Q: How can a nanobody cover a patch of aromatic and sulfur-bearing side chains while accommodating the charged groups around it? That is the problem on this largely helical face of a colicin immunity protein from Pseudomonadota.

The target is: MSVQLILFAKSYVSGRISADIFSEAYMELWKIERDNCFLNKDGKILSESLFSIFCLADMYNGEDDKEDYEFDADLLLRKVGEIISNSGF

The starting nanobody is: DVQLVESGGGLVQPGGSLRLSCAASGFGFTIPSAGWFRQAPGKEREFIGGISAIRGTTYYAVSVKGRFTISRDNSKNTLYLQMNSLRPEDTAVYYCAAIVSFGGNADTTTFYWGQGTLVTVSS

In silico complex, binder last:
Amino acid sequence: MSVQLILFAKSYVSGRISADIFSEAYMELWKIERDNCFLNKDGKILSESLFSIFCLADMYNGEDDKEDYEFDADLLLRKVGEIISNSGF
Amino acid sequence: DVQLVESGGGLVQPGGSLRLSCAASGFGFTIPSAGWFRQAPGKEREFIGGISAIRGTTYYAVSVKGRFTISRDNSKNTLYLQMNSLRPEDTAVYYCAAIVSFGGNADTTTFYWGQGTLVTVSS
């Protein structure tokens, strides 16, 4: 089970790491879990939550050339926190 | 407001092909990212693959890599899952999921999940 990814996201929400570090690291860890077939052992709620966080990380841009549809650090933190809160993990 | 509707499911023989569609109804939105999932009887929901429109990249689960292709038609707000070389173990309900933004505003971003379409691969 890919519980490690949701725990990593909780560390981010707790303020332990920056949006830049989290977005880059989370996306790579998610890909590793996918490639090792760990994602296909997750329950519905965990699977949906982990994919949703991946999509949010993918939309993050910490640079000043950010488009309106992309996330800054404050918005990323808020949206990831909402997913974790709704997930029950 | 926005509704994702999967279609194209059905009965197909092993080795066959099928194309699923996921149409997003409504207006005033964009779909920066989307994905496909499936759930076989008695199994957990499985991630199949996804597409990032903003990066132009696709991602696939190992179980379908090389056989399934995800694409999108921006003019119709429609995502496709082309399934080739189908096997009995591909029998499942297939769901699409999309992240949606309105007016190009990230703050409006929310997630939508379809109701699913059944694919049966059987002789």

A: It needs to match both shape and polarity. All structures and binding changes here are computed, and none is confirmed experimentally. Numbering runs sequentially along each chain, without an antibody scheme. Each design is built from, and compared with, the best design so far.

Q: What does A106P do in the binder's CDR3?

A: Predicted binding is essentially unchanged, so alanine stays. Proline reaches target L75 but lacks an amide hydrogen, and the backbone hydrogen bond with target D68 disappears, as does one between binder G104 and target Y69. Gains and losses may cancel.

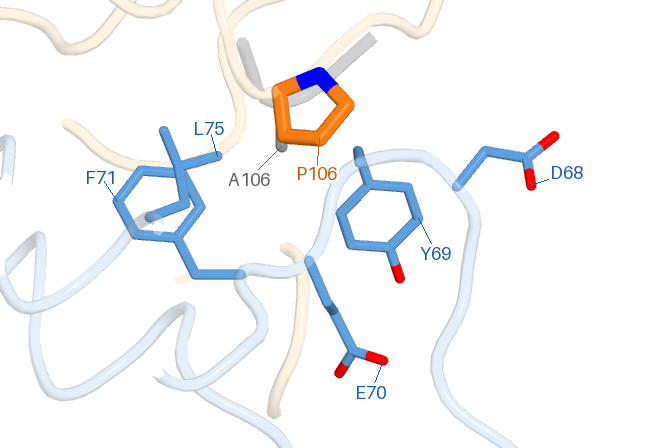
A106P, with the old side chain gray, the new one orange, and target D68, Y69, E70, F71 and L75 blue. Throughout, dashed lines are the polar contacts of just the one model drawn; some don't hold up in repeat predictions, and the text doesn't count them.

Q: And P32L, in CDR1?

A: It is predicted to strengthen binding greatly and is carried forward. Proline touches only target M59, whereas leucine also reaches Y69. The longer hydrocarbon probably covers this nonpolar pair better.

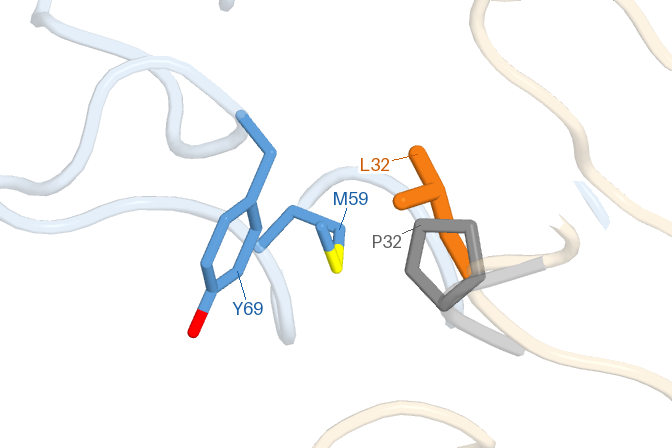
P32L beside target M59 and Y69.

Q: What about A97K, A106V and T108I together in CDR3?

A: This design comes out behind in the prediction. Binder K97 gains a hydrogen bond to target S52, but V106 loses the backbone bond with target D68, and I108 finds no stable partner. Binder R55 also loses its salt bridge to target D58. No single substitution can be blamed.

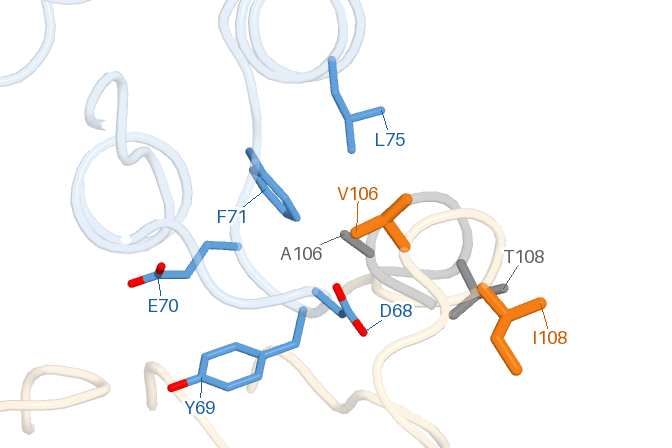
A106V and T108I, with target D68, Y69, F71 and L75.

Q: How does Y59W in CDR2 fare with I99V and F111Q in CDR3?

A: Predicted binding is weaker. Tryptophan trades target W30 for D58, and valine still meets target C55. Glutamine only grazes target S52, where phenylalanine covers S52, C55 and L56. Lost nonpolar coverage is plausible as a cause, though the effects are inseparable.

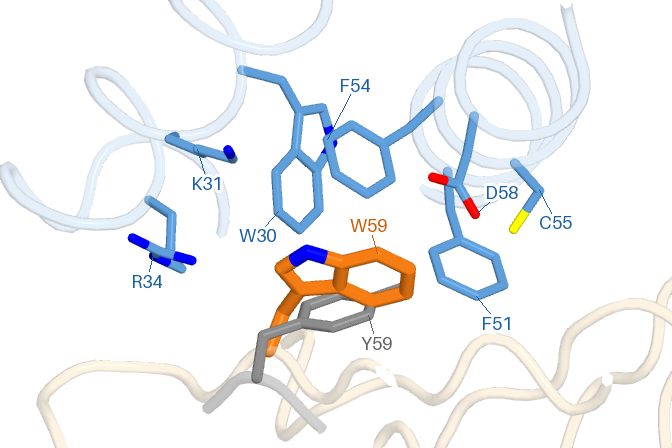
Y59W among target W30, F51, F54 and D58.

Q: What about I99L alone?

A: It is predicted to bind more tightly and joins P32L in the best design so far. Leucine keeps target C55 and adds M59, while binder F111 trades target L56 for F51. Branching farther from the backbone seems to suit these sulfur-bearing neighbors.

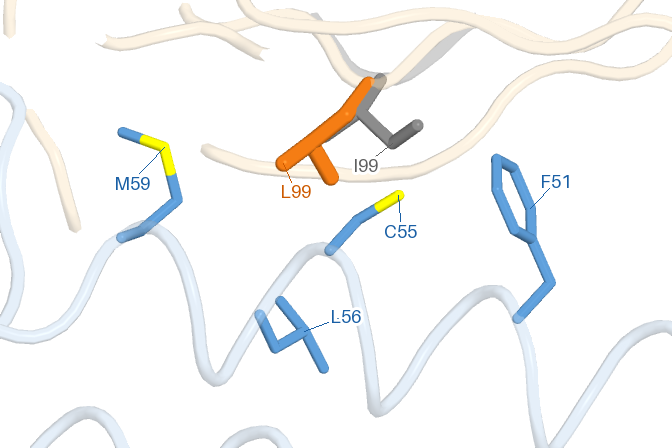
I99L near target C55, L56 and M59.

Q: What happens with Y59L?

A: It is predicted to weaken binding. Tyrosine lies against target W30, F51 and F54, and leucine retains only F54. It apparently cannot span that aromatic cluster.

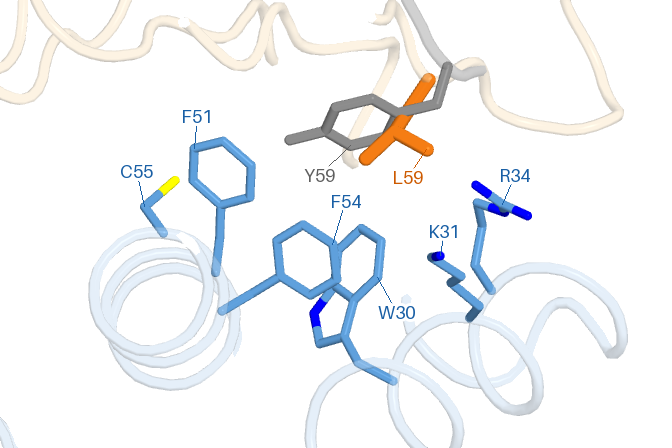
Y59L with target W30, F51 and F54.

Q: And T109V, in CDR3?

A: It comes out behind in the prediction. Both residues touch target F71 and hydrogen-bond through their backbone to target K79. A methyl replaces the hydroxyl, but the contacts do not explain the loss.

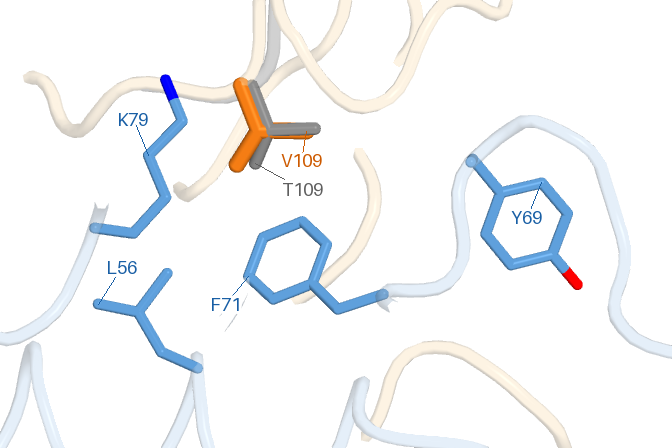
T109V beside target F71 and K79.

Q: What does G35S do in CDR1?

A: Predicted binding is much weaker. Glycine scarcely meets target F51; serine rests against it, and binder F111 loses its contact with that ring. Even a small side chain may crowd this spot.

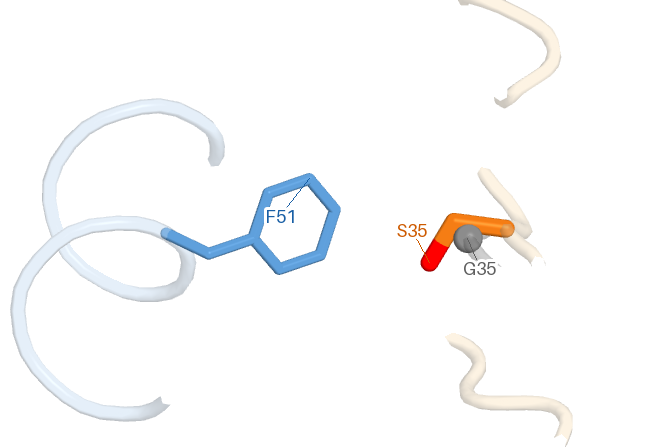
G35S next to target F51.

Q: How about Y59T?

A: It is predicted to diminish binding. Threonine hydrogen-bonds to target R34 but gives up W30, F51 and F54. As with leucine, losing aromatic coverage appears costly.

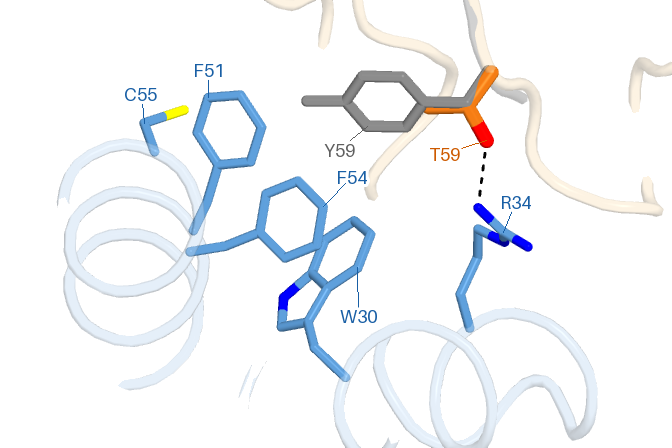
Y59T with target W30, R34, F51 and F54.

Q: What if G35N is combined with G104A and A106S in CDR3?

A: The design falls far behind in the prediction. Beforehand, the glycines skim the target and A106 touches target Y69 and F71. The variant cannot be placed reliably, so its contacts are unknown and offer no explanation.

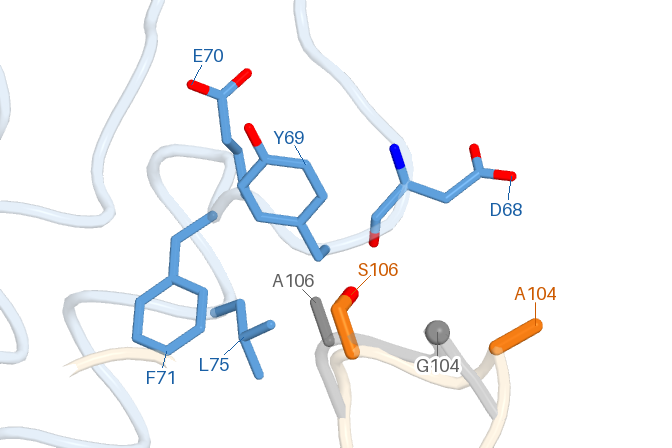
A106S and G104A laid onto the earlier design's pose, near target D68, Y69 and F71.

Q: And D107E, in CDR3?

A: Predicted binding holds about level, so aspartate stays. Glutamate preserves the salt bridge with target R78 and the backbone hydrogen bond to target K79, suggesting room for the extra length.

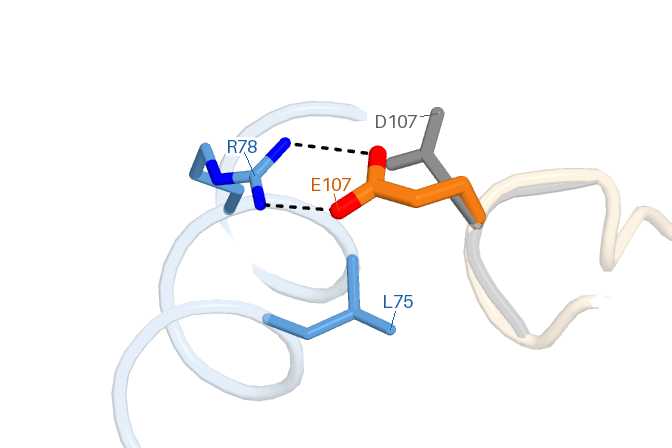
D107E near target L75 and R78.

Q: What does F111Y do?

A: It is predicted to bind far more weakly. Phenylalanine contacts target F51, S52 and C55, but tyrosine keeps only S52, and binder L99 loses target M59. The added hydroxyl probably fits poorly in this mostly nonpolar space.

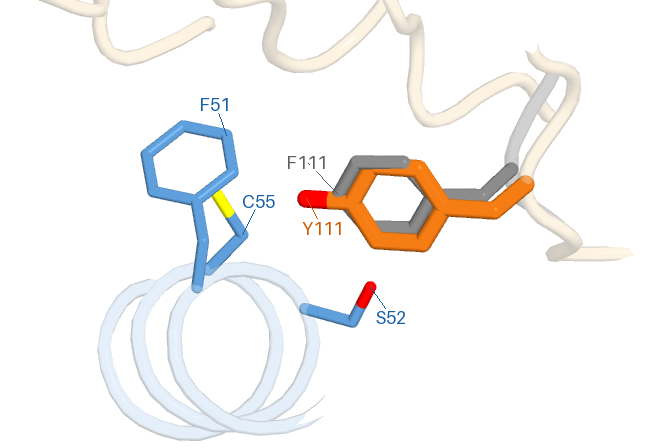
F111Y among target F51, S52 and C55.

Q: What about D107M?

A: The prediction shows little change, and the substitution is not kept. Methionine gives up the salt bridge with target R78, touches L75 and retains the backbone bond to K79. Either the charge matters little or nonpolar contact compensates.

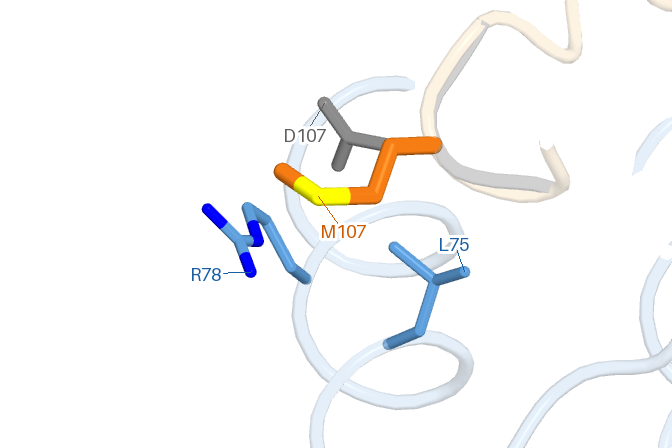
D107M beside target L75 and R78.

Q: How does L99F fare?

A: Predicted binding is weaker. Phenylalanine keeps target C55 and M59 and adds L56, so the contacts alone do not explain this. The rigid ring may be too bulky.

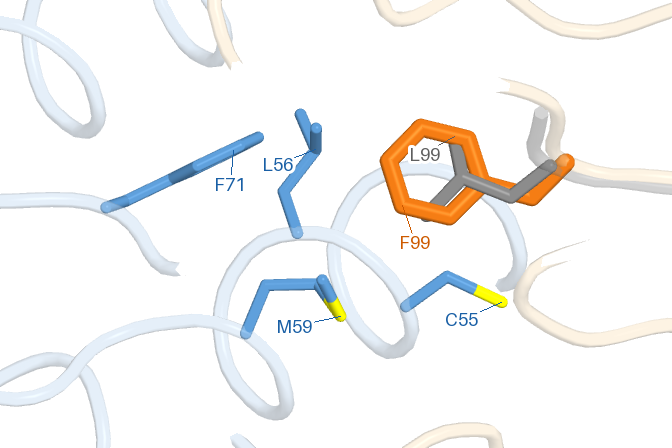
L99F with target C55, L56, M59 and F71.

Q: And L99Y?

A: It is predicted to weaken binding sharply. Beyond leucine's contacts, tyrosine reaches target L56 and hydrogen-bonds to the backbone of target S52. However, binder D107 loses its bond to target K79, and some framework contacts go. Accommodating the ring may shift the binder.

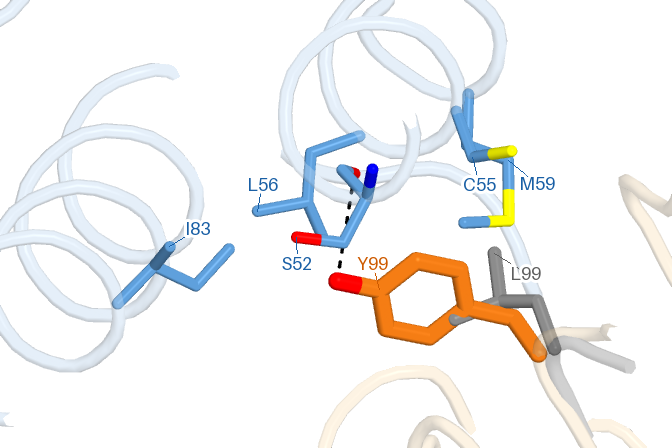
L99Y among target S52, C55, L56 and M59.

Q: What happens with T109D?

A: It is predicted to bind more weakly. Contacts with target F71 and K79 persist, but binder L32 loses target M59 and binder L99 loses target C55. Given the valine result, threonine's shape and neutral hydroxyl may both matter.

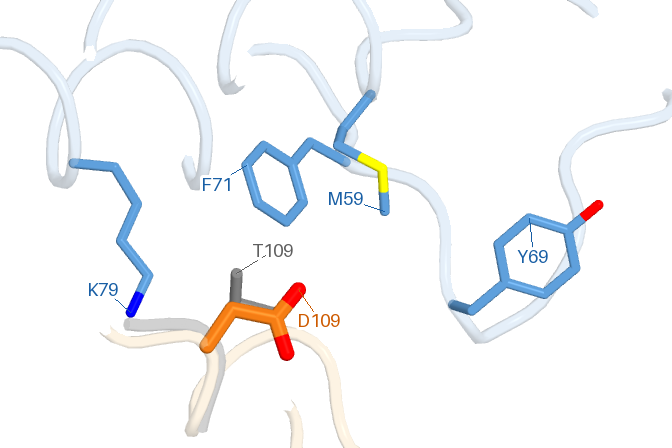
T109D near target M59, F71 and K79.

Q: What about A53L and I54K in CDR2, together with A106P?

A: This combination is predicted to boost binding, and all three are carried forward. Where isoleucine only brushes target D58, lysine hydrogen-bonds to the backbones of target D58 and Y60, lies along M59 and Y69, and forms a salt bridge with E70. Binder L53 has no lasting contact, while P106 adds target D68 and L75. Lysine's nonpolar stem and charged tip offer a plausible explanation, especially as A106P alone changes little in the starting design, but I54K is not isolated.

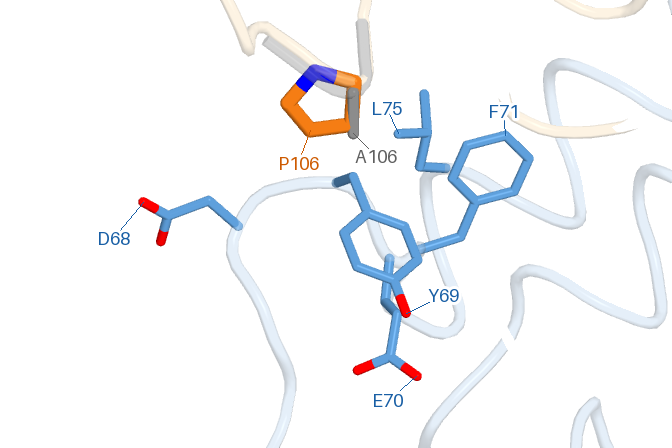
A106P with target D68, Y69, F71 and L75.

Q: How do L99V, G104Y and F111L fare together?

A: They come out far behind in the prediction. Valine loses target M59, leucine loses target F51 and C55, and tyrosine, like glycine, hardly engages the target. The smaller side chains may leave the center underfilled, though individual contributions are unknown.

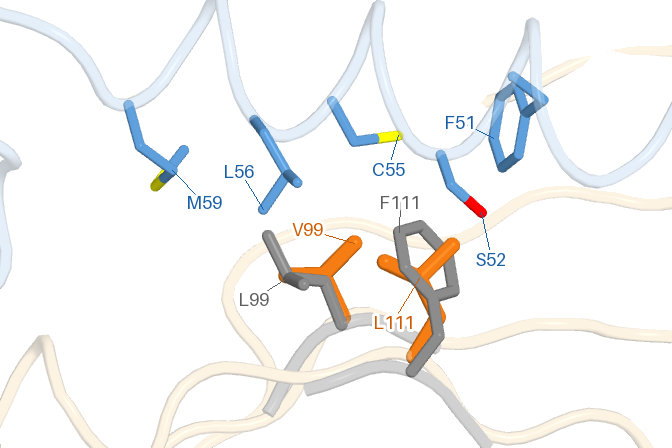
F111L and L99V, with target F51, S52, C55 and M59.

Q: Which design is best overall?

A: The one carrying P32L, A53L, I54K, I99L and A106P. It is predicted to bind far more tightly than the start, with a confidently modelled interface.

Its sequence is: DVQLVESGGGLVQPGGSLRLSCAASGFGFTILSAGWFRQAPGKEREFIGGISLKRGTTYYAVSVKGRFTISRDNSKNTLYLQMNSLRPEDTAVYYCAALVSFGGNPDTTTFYWGQGTLVTVSS

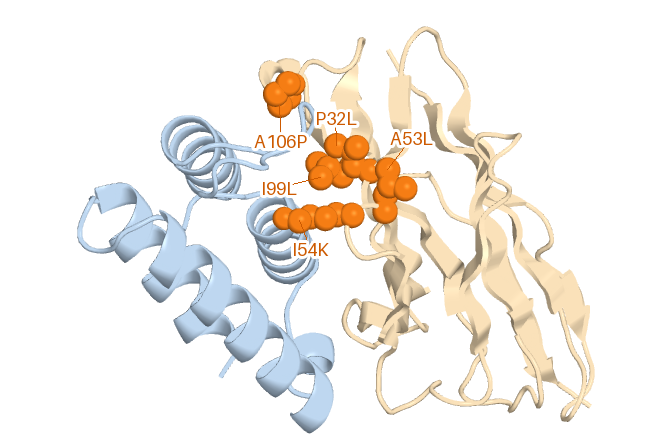
The whole final complex, with the target pale blue, the binder pale orange, and side chains that differ from the start as orange spheres.

Q: What does this target want from a binder?

A: The predictions favor closely fitted nonpolar side chains at the center: leucine at binder position 32 against target M59 and Y69, leucine at 99 against target C55 and M59, and phenylalanine at 111 against target F51 and C55. Binder Y59 spans target W30, F51 and F54, a cluster that framework residues F37 and F47 also touch.

Around that center, they favor threonine at binder position 109 and, as part of a combination, lysine at 54 reaching target E70. Binder position 107 accepts either acid or methionine, and 106 accepts alanine or proline.

They argue against adding a side chain at binder position 35, shrinking Y59, placing an aromatic ring at 99, or adding a hydroxyl to F111. At the center, fit appears to matter more than extra bulk or an extra hydrogen bond.